Scientist: The target is a bacterial DUF4252 domain-containing protein.

Target sequence: MTKLIHIVFFFLFATLFGYAQNESLDKLIEKFGSKEGFTTVSLKDPAVMLSEMSDVKDQGALKNALAGVDNLKILSFARGKSKNPGEGLLFIKDVRKFEPGAGFSTIMNMNDKESNIKVMVKKQGEKISDFVMTVAGPQEAVIIWMDGTINLKQISTIGKLLNIKGADKIKDLE

Starting minibinder: SLSLFVYDKDGNLVGRSPDISDLPSDSPLVLLALKMKAVSEQRDYFKAKGINPDDLTFKFKEV

Predicted complex (target, then binder):
């Protein structure tokens, strides 16, 4: 084989690995995201979108907390009014076991009777590049994935402002 | 239910998003994220039509 062929093959592999950043969540969105009781959000530059809105309570604090976030993805299930939870119970079990992929460390794992909250982060050097939070109760679950340059102290501010139990403890984990 | 109304720089109504209604979750985070998503989708729509989305105003209203 020529040296040129090896170089081209290397570049193709590097490109493929770079595109798999949140593949684990994308698989769950594909499996569950369009089903009854599920809500999906995939959003670029959430702080910019927030600043375009009027009449947002605590807009300045929310904007500051999201400032480093390049991409926001949410997959949420709640039973709501449905008699039949359908695949939502399978999703809740999947959330409890969710692993975002290589390079993540669990920095918070809280159990509260029938609920579990996990926070997992991925670092590049001294900076946090990815933040994943999972919340799993008996009838609901949420996965939140943010990527960019993540500030845990600012993220804990969002948790307080949006009444996410346990999220205010994130600032203490740096 | 909430709907996003889009106004041009002269105050004319130029767009409206689908309603946000009957959410299975009461989560303020999910609602906020859906609002941000609606703004993003409207901005992309007008940008594709050759309109600078920075010239637009976005307001949520109960409907």
């Amino acid at each position: 084989m020529t040296k040129l062929i090896h170089i081209v093959f290397f570049f193709l592999f590097a490109t493929l690995f770079g595109y798999a950043q949140n593949e684990s969540l994308d698989k769950l969105i594909e499996k569950f995201g369009s089903k009854e009781g599920f809500t999906t959000v995939s959003l670029k530059d959430p702080a910019v979108m927030l600043s375009e809105m009027s009449d947002v309570k605590d807009q300045g604090a929310l904007k500051n907390a999201l400032a480093g976030v390049d991409n926001l993805k949410i997959l949420s299930f709640a039973r709501g009014k449905s008699k039949n939870p359908g695949e939502g119970l399978l999703f809740i079990k999947d959330v409890r076991k969710f692993e975002p992929g290589a390079g993540f460390s669990t920095i918070m794992n809280m159990n509260d009777k029938e609920s579990n909250i996990k926070v997992m982060v991925k670092k590049q050097g001294e900076k946090i590049s990815d933040f994943v939070m999972t919340v799993a109760g008996p009838q609901e679950a949420v996965i939140i994935w943010m990527d960019g340059t993540i500030n845990l102290k600012q993220i804990s501010t969002i948790g307080k402002l949006l009444n996410i139990k346990g999220a205010d403890k994130i600032k203490d984990l740096e | 239910s909430l709907s996003l109304f889009v106004y041009d720089k002269d105050g004319n109504l130029v767009g409206r998003s689908p309603d946000i209604s009957d959410l299975p979750s009461d989560s303020p985070l999910v609602l906020l994220a859906l609002k941000m998503k609606a703004v993003s989708e409207q901005r992309d729509y007008f940008k594709a039509k050759g309109i600078n989305p920075d010239d637009l105003t976005f307001k949520f209203k109960e409907v």

Every structure here is computed, and each verdict on binding comes from a predicted score for the interface, not from a measurement.

What do V39→I and R43→Y do? Binder V39 rests on target E52 and M53, while R43 touches M49 and forms a salt bridge with E52.

Colleague: That variant is inferior by the score, with no reliable pose, so the starting design remains the reference. Tyrosine cannot keep a salt bridge, but neither change can be blamed individually.

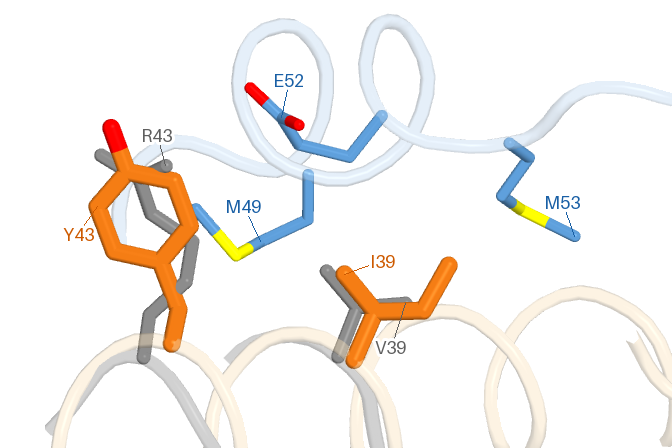
V39→I and R43→Y near target M49, E52 and M53, with old side chains gray, new ones orange and target residues blue. These views use one predicted model apiece and draw its polar contacts as dashes; the text counts only contacts that most of the models share.

Scientist: And M36→D with K59→D? Binder M36 nestles among target L43, P46, M49 and L50; K59 grazes S54.

Colleague: Expect a much weaker binder. Its placement is uncertain, plausibly because burying a charge among hydrophobic side chains is costly.

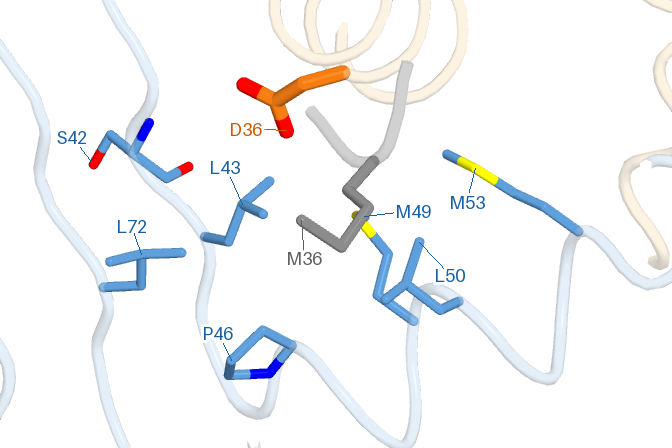
M36→D amid target L43, P46, M49 and L50.

Scientist: What about P28→K and V30→I? The proline brushes target L162, and the valine sits on T39.

Colleague: They are about level by the score, so neither is kept. K28 leans on target L162 and I30 also reaches I74 and S76, without evident benefit.

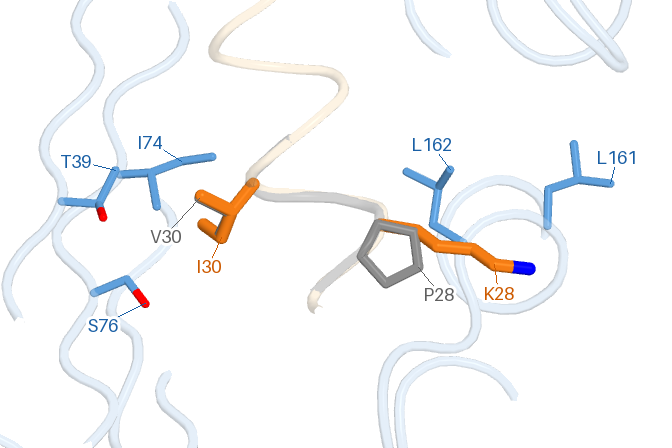
V30→I and P28→K beside target T39, I74, S76 and L162.

Scientist: D22→S, P24→G and M36→W? Binder D22 has no lasting contact, P24 meets target G37 and A78, and M36 occupies its hydrophobic patch.

Colleague: By the score, that is far inferior, and no dependable pose emerges. Tryptophan may be too bulky, though glycine could also loosen the loop.

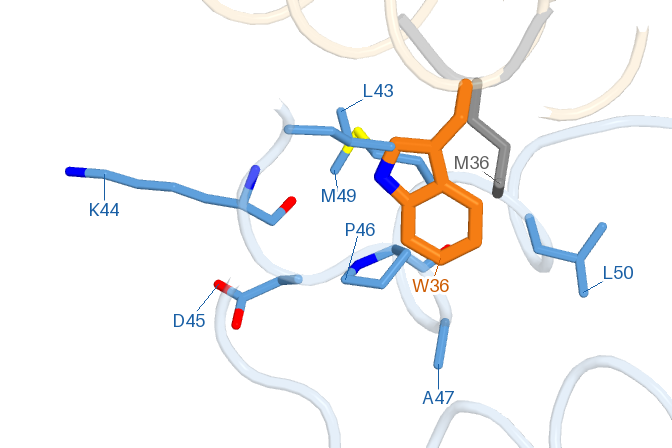
M36→W overlaid on the earlier pose, near target L43, P46, M49 and L50.

Scientist: How about L29→Y with K37→N? The leucine contacts target I144, L162 and I164; the lysine skims T40, V41 and L43.

Colleague: The variant is expected to bind more weakly. Y29 hydrogen-bonds to target D58 and touches L62 and L161, while N37 meets V41 and bonds to the S42 backbone. The binder shifts, losing its P24 and V30 contacts while gaining others. Perhaps the hydroxyl draws the ring away from the leucine's site.

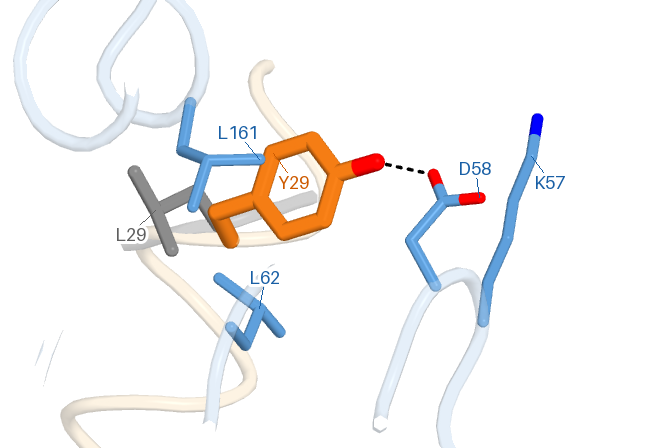
L29→Y near target D58, L62 and L161, with the old binder overlaid on the new pose.

Scientist: P24→Y, S25→Y and K59→N? Binder P24 lies against target G37 and A78, S25 just reaches A78, and K59 grazes S54.

Colleague: That is far inferior by the score, with no settled placement. Two large rings may crowd the loop.

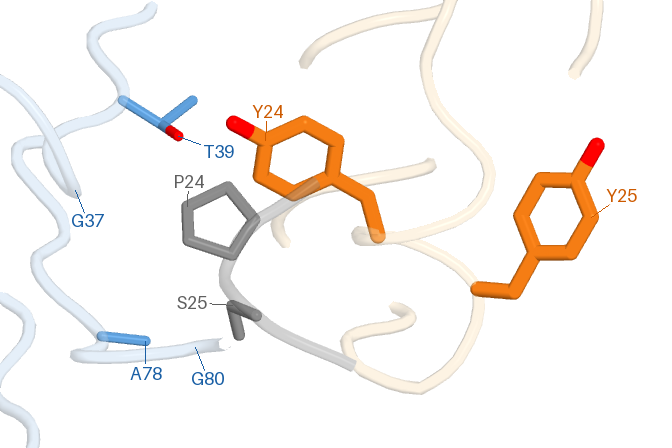
P24→Y and S25→Y overlaid on the earlier pose, near target G37, A78 and G80.

Scientist: L29→V and L32→W? Binder L29 sits on target I144, L162 and I164, while L32 lightly touches L50, M53, L62 and L162.

Colleague: A much weaker binder is expected, and the pose is unresolved. Valine might underfill its site, or tryptophan overfill the neighboring one.

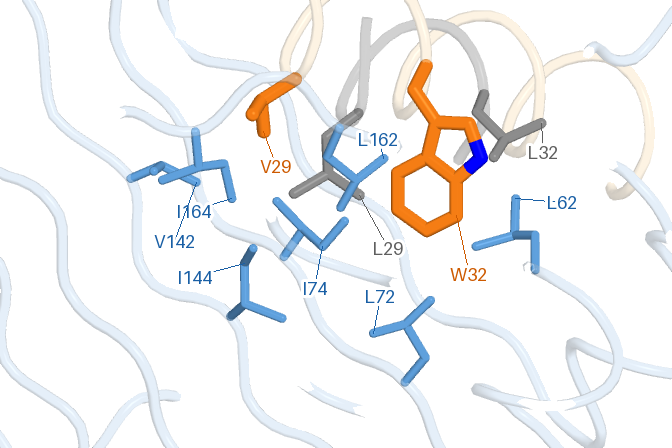
L29→V and L32→W near target L62, I144, L162 and I164.

Scientist: What of S25→N, M36→D and K59→E? Binder S25 and K59 only brush the target, whereas M36 lies against its L43, P46, M49 and L50.

Colleague: By the score it falls far below the reference, without a trustworthy pose. Aspartate in that greasy patch is again the suspect, though it never appears alone.

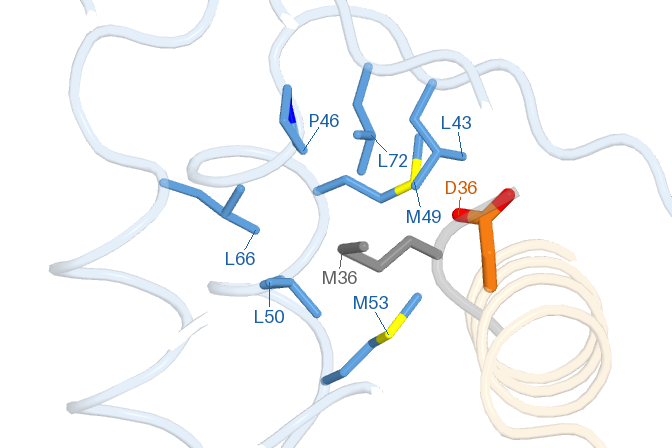
M36→D surrounded by target L43, P46, M49, L50 and M53.

Scientist: P28→K with V39→I? The proline hardly meets target L162; the valine covers E52 and M53.

Colleague: This pairing is superior by the score and becomes the reference. K28 rests on target L162 and I39 keeps the valine's partners, while binder L29 gains target I74 and binder L32 settles on M53. Slightly fuller packing may seat the helix better.

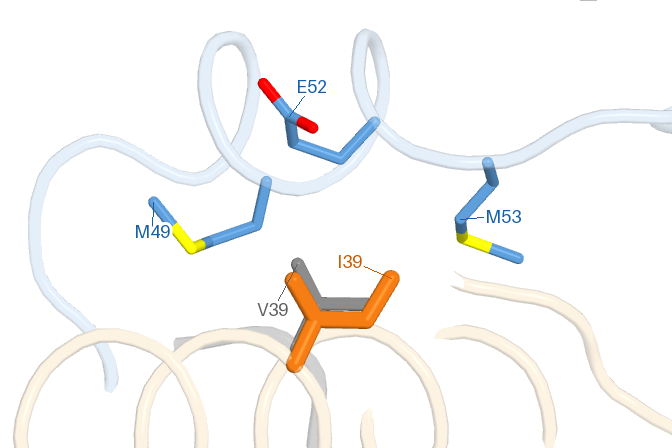
V39→I beside target M49, E52 and M53.

Scientist: From there, K35→G and F58→Y? Binder K35 lies along target M53, and F58 against E52.

Colleague: Binding is expected to be much weaker, with no clear pose. Glycine removes a packing side chain and tends to destabilize helices, though the new hydroxyl could matter too.

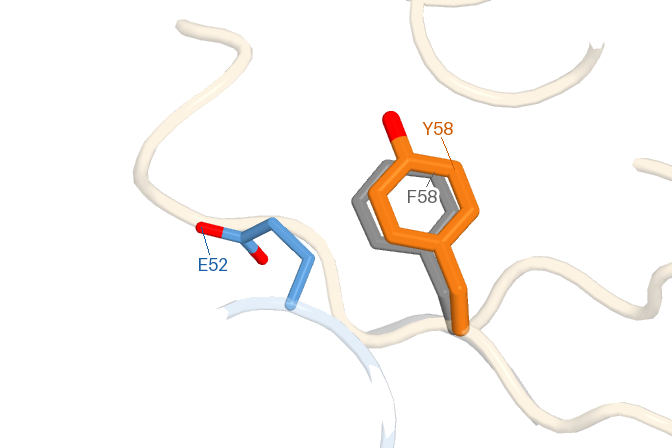
F58→Y overlaid on the earlier pose, beside target E52.

Scientist: K35→V and R43→K? The lysine contacts target M53; the arginine touches M49 and pairs with E52.

Colleague: Far inferior by the score, and its position is doubtful. Keeping a positive charge at 43 is not enough here; valine may be too short to reach target M53.

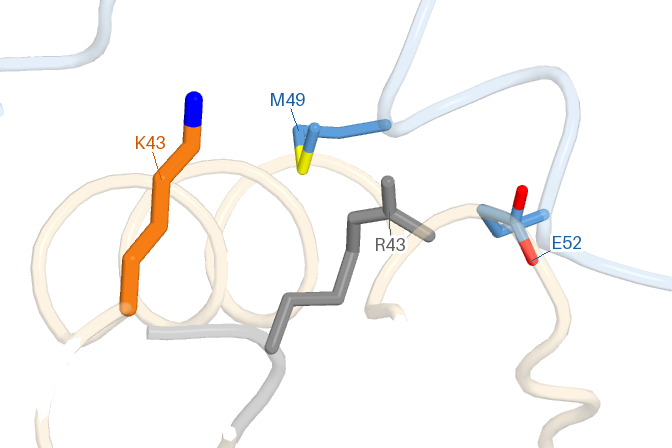
R43→K overlaid on the earlier pose, near target M49 and E52.

Scientist: S40→W and F60→L? Binder S40 sits against target M49, and F60 now only skims M53.

Colleague: This one is expected to bind far more weakly and has no convincing pose. The serine's spot may lack room for tryptophan, or the binder's fold may need the phenylalanine.

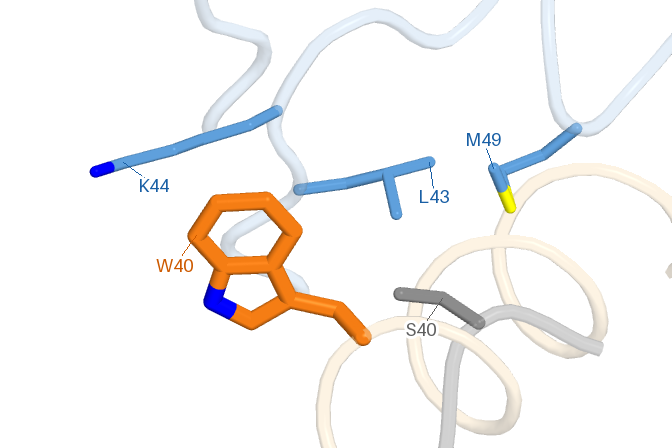
S40→W overlaid on the earlier pose, near target L43, K44 and M49.

Scientist: V30→I, K37→Q and R43→Y? Binder V30 touches target T39, K37 grazes T40, V41 and L43, and R43 meets M49 and salt-bridges to E52.

Colleague: Together they are superior by the score, giving a new reference. I30 extends to target I74 and S76. Q37 rests on V41 and hydrogen-bonds to the S42 backbone, and Y43 covers M49 and hydrogen-bonds to E52. A few contacts elsewhere are lost, but the new bonds may compensate. I39 and Y43 fared worse as a pair earlier, so context seems to matter.

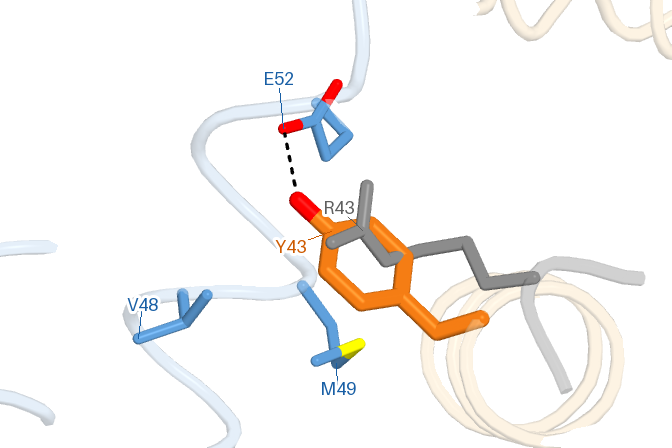
R43→Y beside target V48, M49 and E52.

Scientist: S25→N and L29→E? The serine brushes target A78; the leucine packs against I144, L162 and I164.

Colleague: The expectation is a far weaker binder. N25 has no stable partner, E29 only grazes target L162, N163 and I164, and binder Y43 loses its hydrogen bond. A carboxylate probably cannot settle into that nonpolar site.

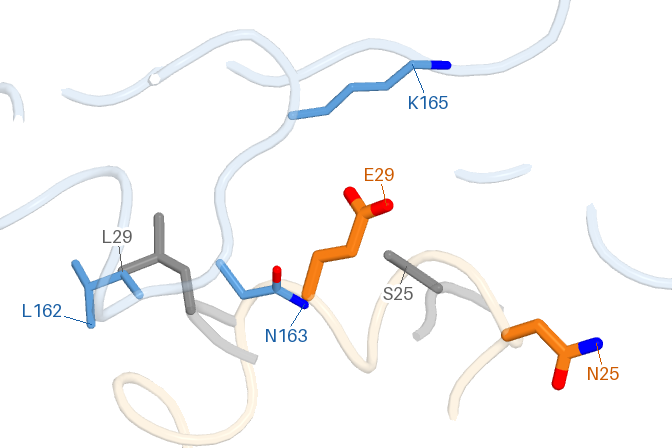
L29→E and S25→N near target L162, N163 and K165, with the old binder overlaid on the new pose.

Scientist: L34→E and I39→V? Binder L34 covers target T39 and V41, and I39 now spans M49, E52 and M53.

Colleague: It is inferior by the score. E34 retains only target T39, and V39 only M53. Both changes give up hydrophobic surface, which likely explains the drop.

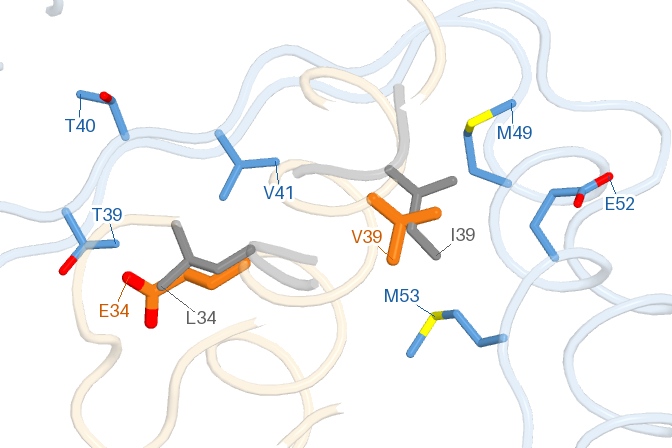
I39→V and L34→E near target T39, V41, M49, E52 and M53.

Scientist: A33→V with I39→S? The alanine faces target V41; the isoleucine touches M49, E52 and M53.

Colleague: Much weaker binding is expected, and the placement is unreliable. Valine may crowd a close fit, while serine would offer little to the target's methionines.

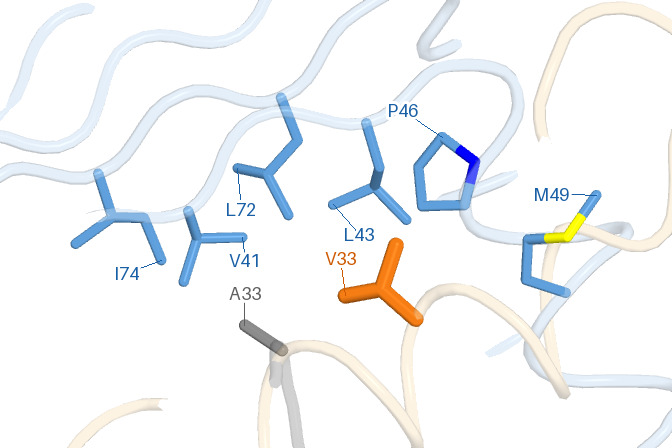
A33→V overlaid on the earlier pose, near target V41, L43 and I74.

Scientist: I30→F, L34→I and F58→I? Binder I30 contacts target T39, I74 and S76, L34 meets T39 and V41, and F58 lies on E52.

Colleague: By the score it is far inferior, with no firm pose. All three stay hydrophobic, so shape probably matters, but the culprit is unclear.

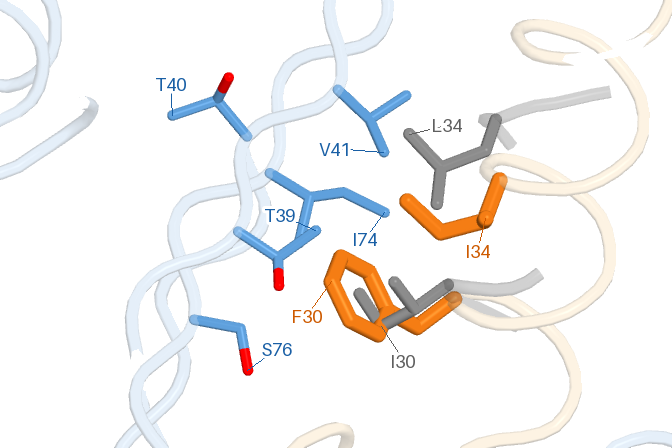
I30→F and L34→I near target T39, V41, I74 and S76.

Scientist: And L23→N with L29→F? Binder L23 has no consistent contact; L29 sits on target I144, L162 and I164.

Colleague: This is expected to be a stronger binder and becomes the reference. F29 reaches target I74, I144, I158, L161 and L162, and its backbone hydrogen-bonds to that of L161. Binder N23, S25 and D26 gather at target K81 as P24 lets go. A ring without tyrosine's hydroxyl may fill the hydrophobic site better, although the loop could share the credit.

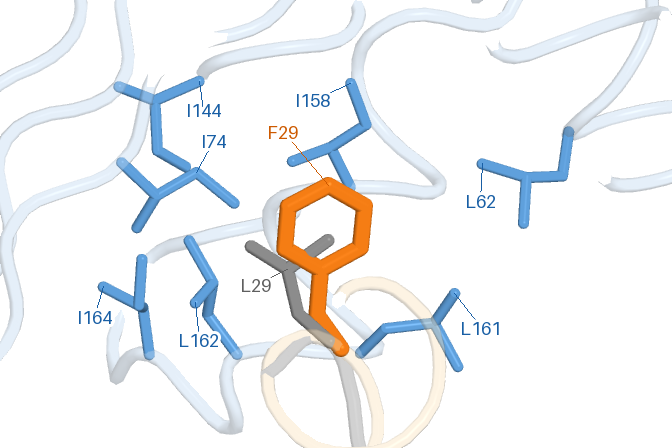
L29→F among target I74, I144, I158, L161 and L162.

Scientist: Which design is best overall?

Colleague: That one, carrying L23→N, P28→K, L29→F, V30→I, K37→Q, V39→I and R43→Y. It is far superior to the start by the score, with a confidently predicted interface.

Final sequence: SLSLFVYDKDGNLVGRSPDISDNPSDSKFILLALKMQAISEQYDYFKAKGINPDDLTFKFKEV

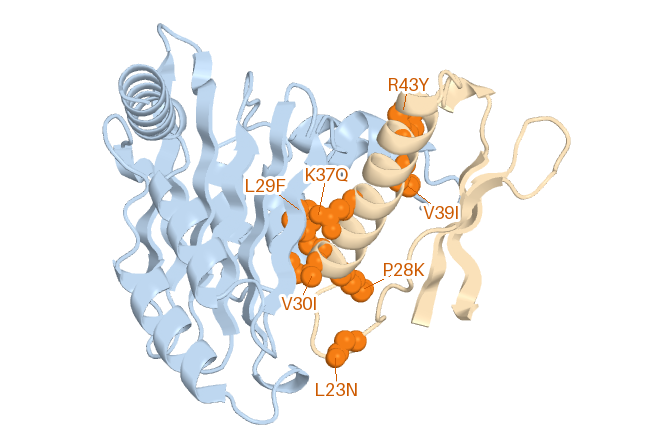
The final complex, with the target pale blue, the binder pale orange and side chains differing from the start as orange spheres.

Scientist: So what does this target want?

Colleague: The predictions favor a helix with a well-fitted hydrophobic face. That means phenylalanine at binder position 29 against target I144 and L162, methionine at 36 among P46, M49 and L50, and isoleucine at 39 over M49 and M53. Binder I30, A33 and L34 cover the target strand bearing T39 and V41, while L32 and K35 lie against target M53.

Polar partners suit the edges: binder Q37 with the target's S42 backbone, Y43 with E52, and D26 in a salt bridge with K81.

The predictions disfavor acidic residues at binder positions 29, 34 and 36, tryptophan at 32, 36 and 40, and smaller side chains at 35 and 39. Every change came with others, so these preferences are inferences.